Fitting a nanobody to a LytTR family regulator

How does a binder hold a surface that is part oily and part charged? This site, on a LytTR family transcriptional regulator from Paenibacillus, mixes aromatic rings and nonpolar loop residues with acids, bases and strand backbone. A partner must cover the oily parts while compensating polar groups for the water they lose.

Target sequence: MVVSIIGENGLVLVKIQDIHFIECDKRKKNVLFHTSNESYHFKGTLSYWIDVLNQQGFKFKLCDRTAAVNMDNITFLDPVFSRACFEDNVGPDTKWCNMSRPKYEAIIEQFNLQNRQIQPGFN

Starting nanobody: EVQLVESGGGLVQTGGSLRLSCTASGSISDFSRMGWYRQVPGTQYELVAGITSDGQINYEDSVKGRFTISRDNAKNTLYLQMNSLKPEDTGMYYCAGTYTNSHKESWGQGTQVTVSS

The two are predicted to dock like this:
């Protein structure tokens, strides 16, 4: 689904399905929306955007005090650093979503309960 | 940008040991995370060992108890001690580091490890 969103610098066309995670700006005035290659600044709080996006049928879940991950876009969960990948292949250009260890463990458990396998193609 | 260079790879028999080194051109204290990836050509990269700036260490399950990651901030060097090596440990080994609040890593060029049966 393609969604048009008004950003800080005028109209920005963002496909919400391409948004892998969102996080608070350091100053907590904006939320950063992350795709594989880009980030976009939008006004609002993290909680506001989680609610709006999930009301539209997306599955954003808190993964850190200041970040939420798009559960449907995760391809690999890294146990070494408690982080999510959204690419078919891990490599030098991978953009990672960092998680707190307790949130990482909760997300792993949720996938196990759903019988969903996350295998980013090791082998 | 800091450059990472791996060394210490080679050919070793099953059950043998190798110690990999990763030397940085600048201070490694700026990395919040450092680790070792491996890849068999034609396969995906696998992060096998990691260490945080506050010293937390984690391993991928297949190397636990055999591999030991460590670093020496004064020498700007990350190490991977690999013991009880198996043929499935064969691959190109890459050092990688992540700056604080970064979502991307800096990678070295890699060093080859080959474990013969």
């Amino acid at each position: 689904m393609v969604v048009s969103i008004i950003g800080e610098n005028g109209l920005v066309l963002v496909k919400i399905q391409d948004i892998h995670f969102i996080e608070c700006d350091k100053r907590k005035k904006n939320v950063l929306f992350h795709t594989s290659n880009e980030s976009y600044h939008f006004k609002g709080t993290l909680s506001y955007w989680i609610d709006v996006l999930n009301q539209q049928g997306f599955k954003f879940k808190l993964c850190d005090r200041t970040a939420a991950v798009n559960m449907d876009n995760i391809t690999f969960l890294d146990p070494v650093f408690s982080r999510a990948c959204f690419e078919d292949n891990v490599g030098p250009d991978t953009k990672w979503c960092n998680m707190s260890r307790p949130k990482y463990e909760a997300i792993i458990e949720q996938f196990n309960l759903q019988n969903r396998q996350i295998q980013p193609g090791f082998n | 940008e800091v450059q990472l260079v791996e060394s210490g790879g080679g050919l070793v028999q099953t059950g043998g040991s190798l110690r990999l080194s990763c030397t940085a051109s600048g201070s490694i204290s700026d990395f919040s995370r450092m680790g070792w990836y491996r890849q068999v050509p034609g396969t995906q990269y696998e992060l096998v060992a990691g260490i945080t700036s506050d010293g937390q260490i984690n391993y991928e399950d297949s190397v636990k108890g055999r591999f030991t990651i460590s670093r020496d901030n004064a020498k700007n060097t990350l190490y991977l001690q690999m013991n009880s090596l198996k043929p499935e440990d064969t691959g190109m080994y890459y050092c990688a580091g992540t700056y604080t609040n970064s979502h991307k890593e800096s990678w070295g060029q890699g060093t080859q490890v080959t474990v013969s049966s």

Numbering runs sequentially along each chain, without an antibody scheme, and every mutation is in the binder. All structures and outcomes here are computed, and none has been tested by experiment.

The starting design is the current lead. Its framework meets the target's V80, F81, R83 and the loop from N89 to P92, while its third binding loop, CDR3, reaches the target's F21, E23, R83 and W96.

What happens when I51S in CDR2 is combined with T98Q and H103R in CDR3? Result: the candidate ranks lower. Q98 gains a hydrogen bond to the target's R83, and S51 stays marginal. R103 makes a salt bridge with the target's E23 but loses histidine's side-chain hydrogen bond to the W96 backbone. The new bonds bring no net benefit, though no single mutation can be blamed.

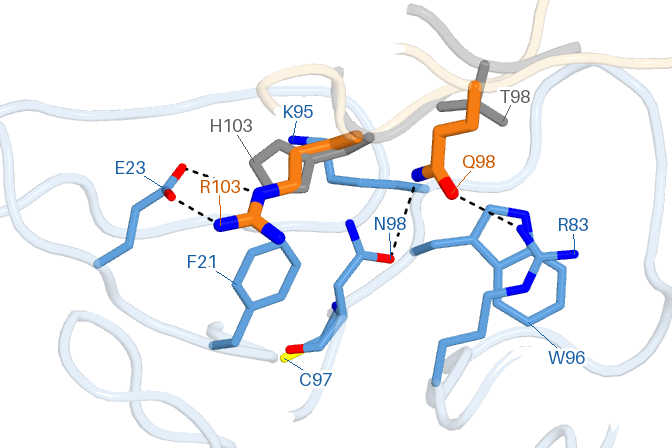
H103R and T98Q near target F21, E23, R83 and W96, with old side chains gray, new ones orange and target residues blue. Dashes in these pictures mark polar contacts in a single prediction; the text counts only contacts that most of the models share.

How does R33Q, in CDR1, fare? Result: it is predicted to be harmless. Glutamine lies against the target's F81 as arginine did, so this contact seems not to need a positive charge. The current lead stays.

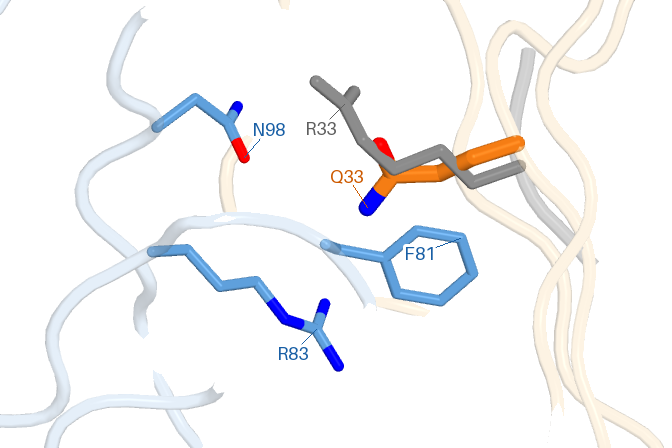
R33Q with target F81, R83 and N98.

What about Y59E in CDR2 with K104I and E105M in CDR3? Result: the calculation strongly disfavors them. Positions 59 and 104 had only glancing contacts, but E105 formed a salt bridge with the target's R83, which uncharged methionine merely grazes. That loss is a plausible cause, although three residues changed together.

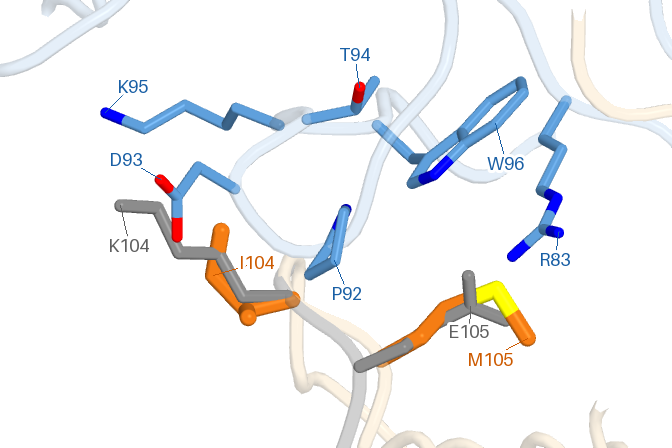
E105M and K104I with target R83 and P92 through W96.

How do I51V in CDR2 and N101R and K104D in CDR3 perform? Result: together they underperform in silico. V51 still only brushes the target's F81, the binder's R101 finds no steady partner, and D104 remains at the fringe of target T94 and K95. These contacts do not explain the decline.

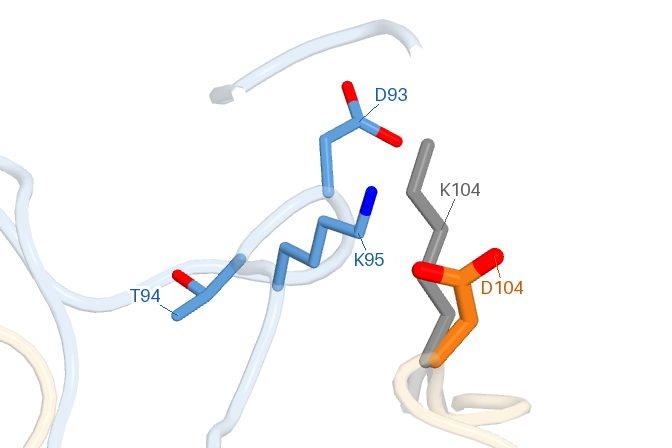
K104D with target D93, T94 and K95.

Does Y59W, in CDR2, make a difference? Result: the ranking is essentially unchanged. Tyrosine just reached the target's V80, and the larger tryptophan holds no steady contact, so this position appears to contribute little.

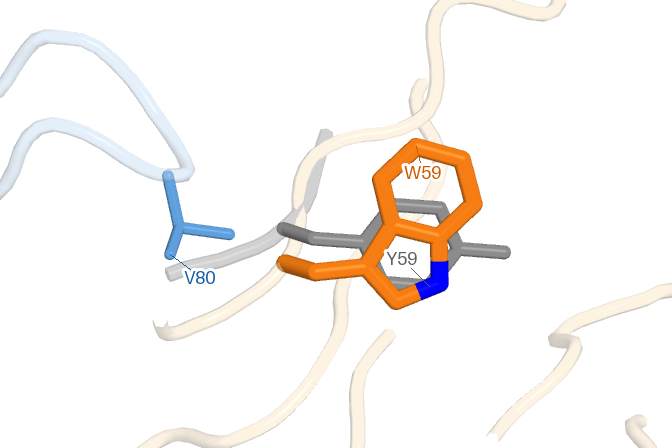
Y59W with target V80.

What of N58R, next door? Result: the candidate ranks about level with the current lead. Arginine keeps asparagine's packing against the target's V80, but gives up the hydrogen bond to its backbone and brings positive charge near the target's R101. Both apparent costs are tolerated.

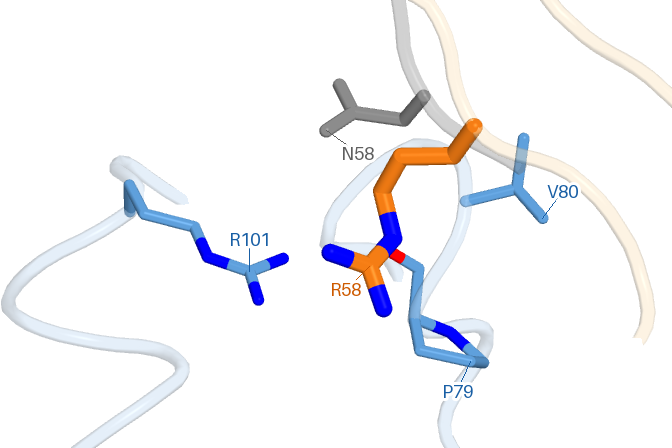
N58R with target P79, V80 and R101.

How does E105Q, in CDR3, compare? Result: it is expected to be a much weaker binder. Glutamine is nearly the same shape as glutamate but is neutral, so it cannot form the salt bridge with the target's R83, and the model no longer settles on a reliable binding arrangement. This single mutation strongly suggests that the charge matters.

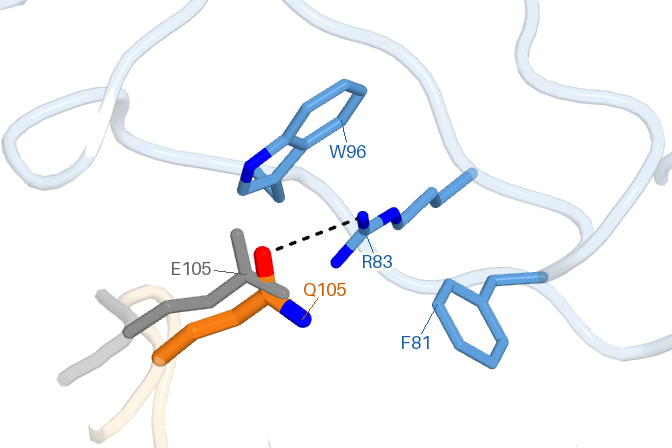
E105Q with target F81, R83 and W96.

What follows from G50M in CDR2 with H103F and K104D in CDR3? Result: the candidate ranks far lower. The complex is too uncertain for new contacts to be read. Phenylalanine cannot reproduce histidine's side-chain hydrogen bonds to target E23 and W96, and methionine adds bulk where glycine sat beside target V80 and F81. Either could contribute, as could D104.

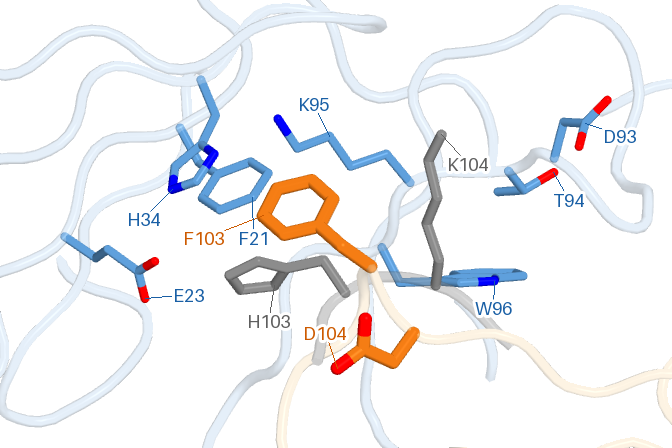
H103F and K104D, laid onto the earlier design's pose, with target F21, E23, K95 and W96.

What does G35Y, in CDR1, do? Result: it is predicted to be harmful. Glycine hardly met the target, whereas tyrosine presses against target F81 and R83 and hydrogen bonds to the latter. Meanwhile, the binder's L47 loses its packing with target V80, and N58 loses its bond to the V80 backbone. The ring may gain its contacts by displacing its neighbors.

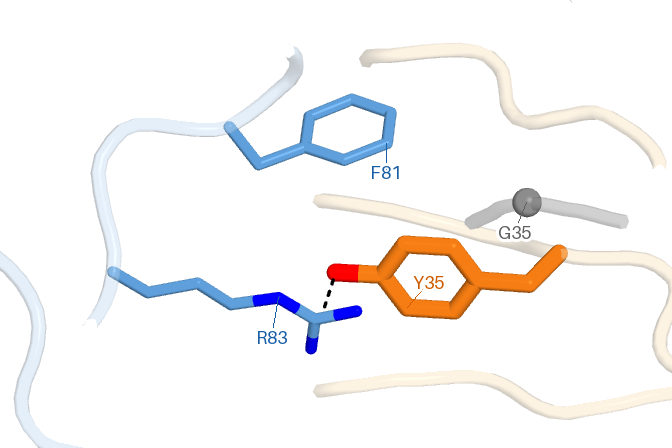
G35Y with target F81 and R83.

Where does I51M, in CDR2, land? Result: the calculation shows no real preference. Methionine, like isoleucine, only skims the target's F81, so exchanging these nonpolar side chains changes little.

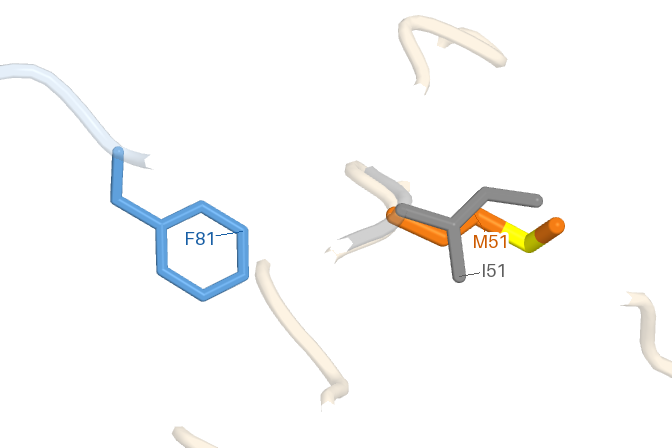
I51M with target F81.

And T52S and I57A in CDR2, with K104T in CDR3? Result: the combination performs much like the current lead in silico. S52 loses threonine's contact with target F81, position 57 stays off the interface, and T104 remains peripheral. The binder's R33 gains hydrogen bonds to target N98 and the F81 backbone but nears the like charge of R83, so gains and losses may cancel.

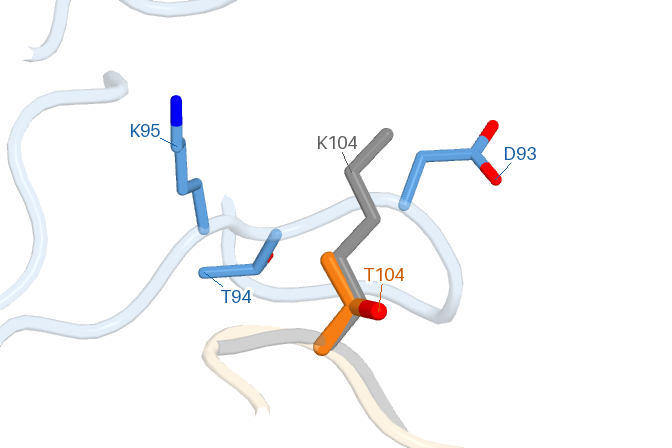
K104T with target D93, T94 and K95.

How does N58S, in CDR2, turn out? Result: it is predicted to be neutral. Serine, small and polar, preserves both the packing against the target's V80 and the hydrogen bond to its backbone. Position 58 seems to accept quite different sizes.

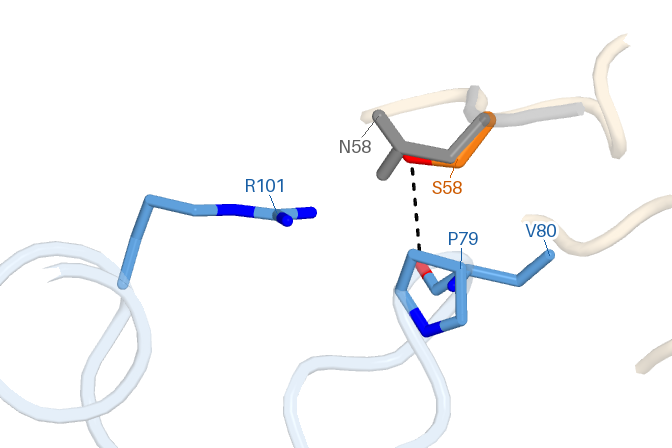
N58S with target P79, V80 and R101.

What is the effect of H103T, in CDR3? Result: the calculation disfavors it. Threonine keeps the contact with target F21 and the backbone pairing with W96, and it also meets K95. But histidine's side-chain hydrogen bonds to E23 and the W96 backbone are gone. Its ring, with two nitrogens, probably suits this spot by packing and bonding at once, which fits the arginine and phenylalanine candidates too.

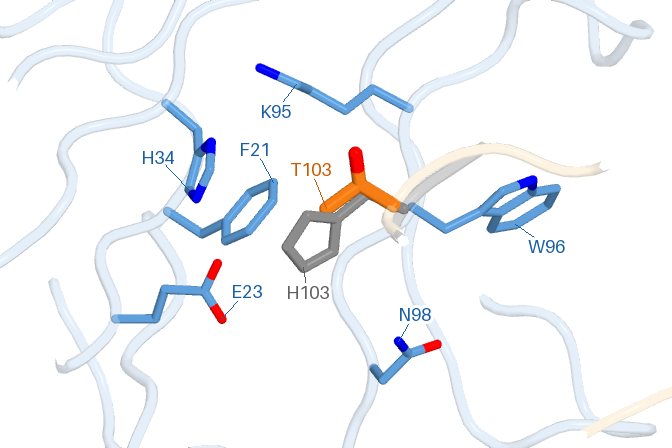
H103T with target F21, E23, K95 and W96.

What comes of R33T in CDR1 with T98V and S102Y in CDR3? Result: this set ranks lower. T33 still rests on the target's F81, V98 loses a faint contact with target R83, and Y102 only grazes target N98. The binder's N58 also loses its bond to the V80 backbone, but N58R tolerated that, so the cause is unclear.

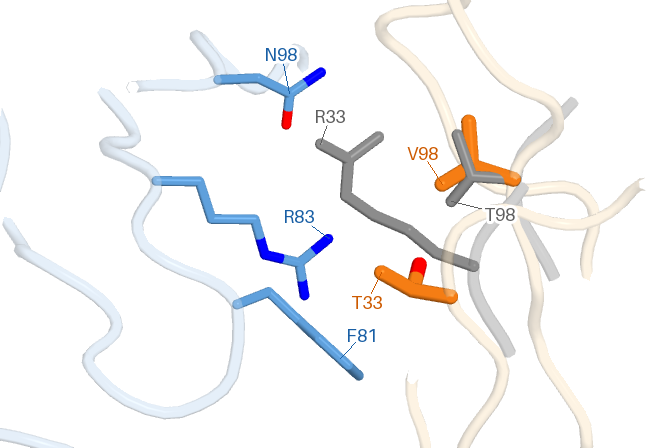
R33T and T98V with target F81, R83 and N98.

Does M34A, in CDR1, matter? Result: the ranking hardly moves. Both side chains have only a passing contact with the target's F81, suggesting that methionine adds little to the interface. The starting design remains the current lead.

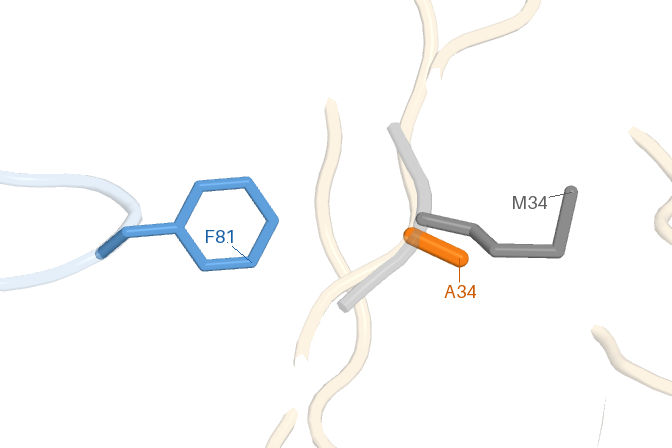
M34A with target F81.

How does E105D, in CDR3, fare? Result: it is expected to be a stronger binder and becomes the current lead. Aspartate retains the salt bridge with the target's R83 on a side chain one carbon shorter, which may hold the charge in place with less flexibility. The binder's R33 also gains contact with target N98, but that occurred in level and lower-ranked candidates as well.

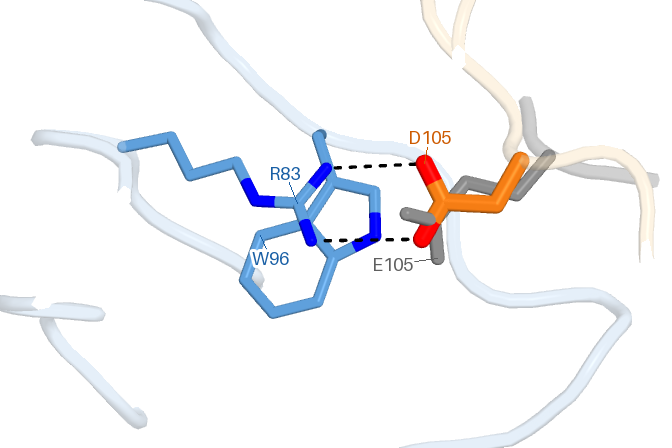
E105D with target R83 and W96.

With D105 in place, what do R33Q in CDR1, N58R in CDR2 and N101G in CDR3 do? Result: the candidate outperforms the current lead in silico, and all three mutations are kept. Q33 stays on target F81 but leaves N98. R58 loses the bond to the V80 backbone and lies against both target V80 and R101, despite the latter's like charge. G101 gives up a hydrogen bond that asparagine made to target K26 in the current lead, and the binder's T52 parts from F81.

These contacts offer no clear reason for the gain. R33Q and N58R were each neutral before D105 arrived, and N101G was never tried alone, so the credit belongs to the combination.

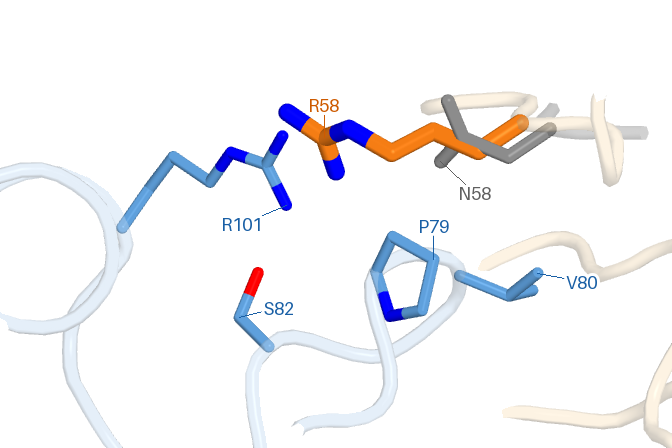
N58R with target P79, V80, S82 and R101.

The best design overall therefore carries R33Q, N58R, N101G and E105D. It ranks far above the start, and its interface is predicted with confidence.

Final nanobody: EVQLVESGGGLVQTGGSLRLSCTASGSISDFSQMGWYRQVPGTQYELVAGITSDGQIRYEDSVKGRFTISRDNAKNTLYLQMNSLKPEDTGMYYCAGTYTGSHKDSWGQGTQVTVSS

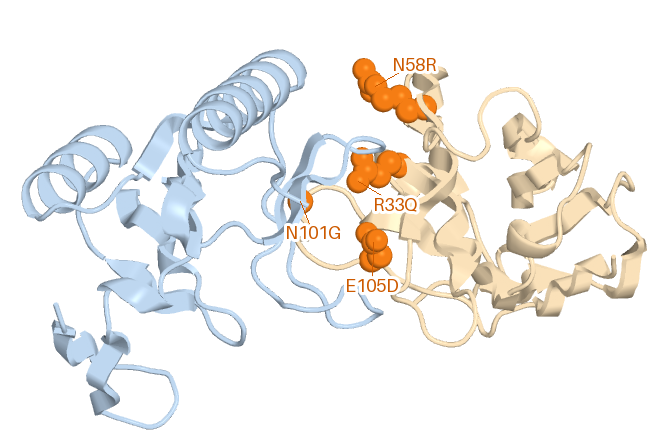
The whole final complex, with the target pale blue, the binder pale orange and side chains that differ from the start as orange spheres.

So what does this target want? Above all, the predictions favor a negative charge at binder position 105 facing the target's R83, with aspartate preferred to glutamate. They also favor histidine at 103, lying against target F21 and hydrogen bonding to E23 and the W96 backbone.

Around these, the favored design covers target V80 and F81 with the nonpolar L47, helped by Q33 and R58, where the choice of side chain is looser. The binder's aromatic Y45 and W107 cover the target's loop around G91 and P92, while Y37 hydrogen bonds to target R83 and Q44 to D88 and N89. These framework residues were never varied, so their importance is inferred from contacts alone.

The predictions argue against neutralizing position 105, replacing H103 or putting a bulky ring at 35. They also caution against choosing a mutation simply for the contacts it adds, since the rest of the interface has to accommodate it.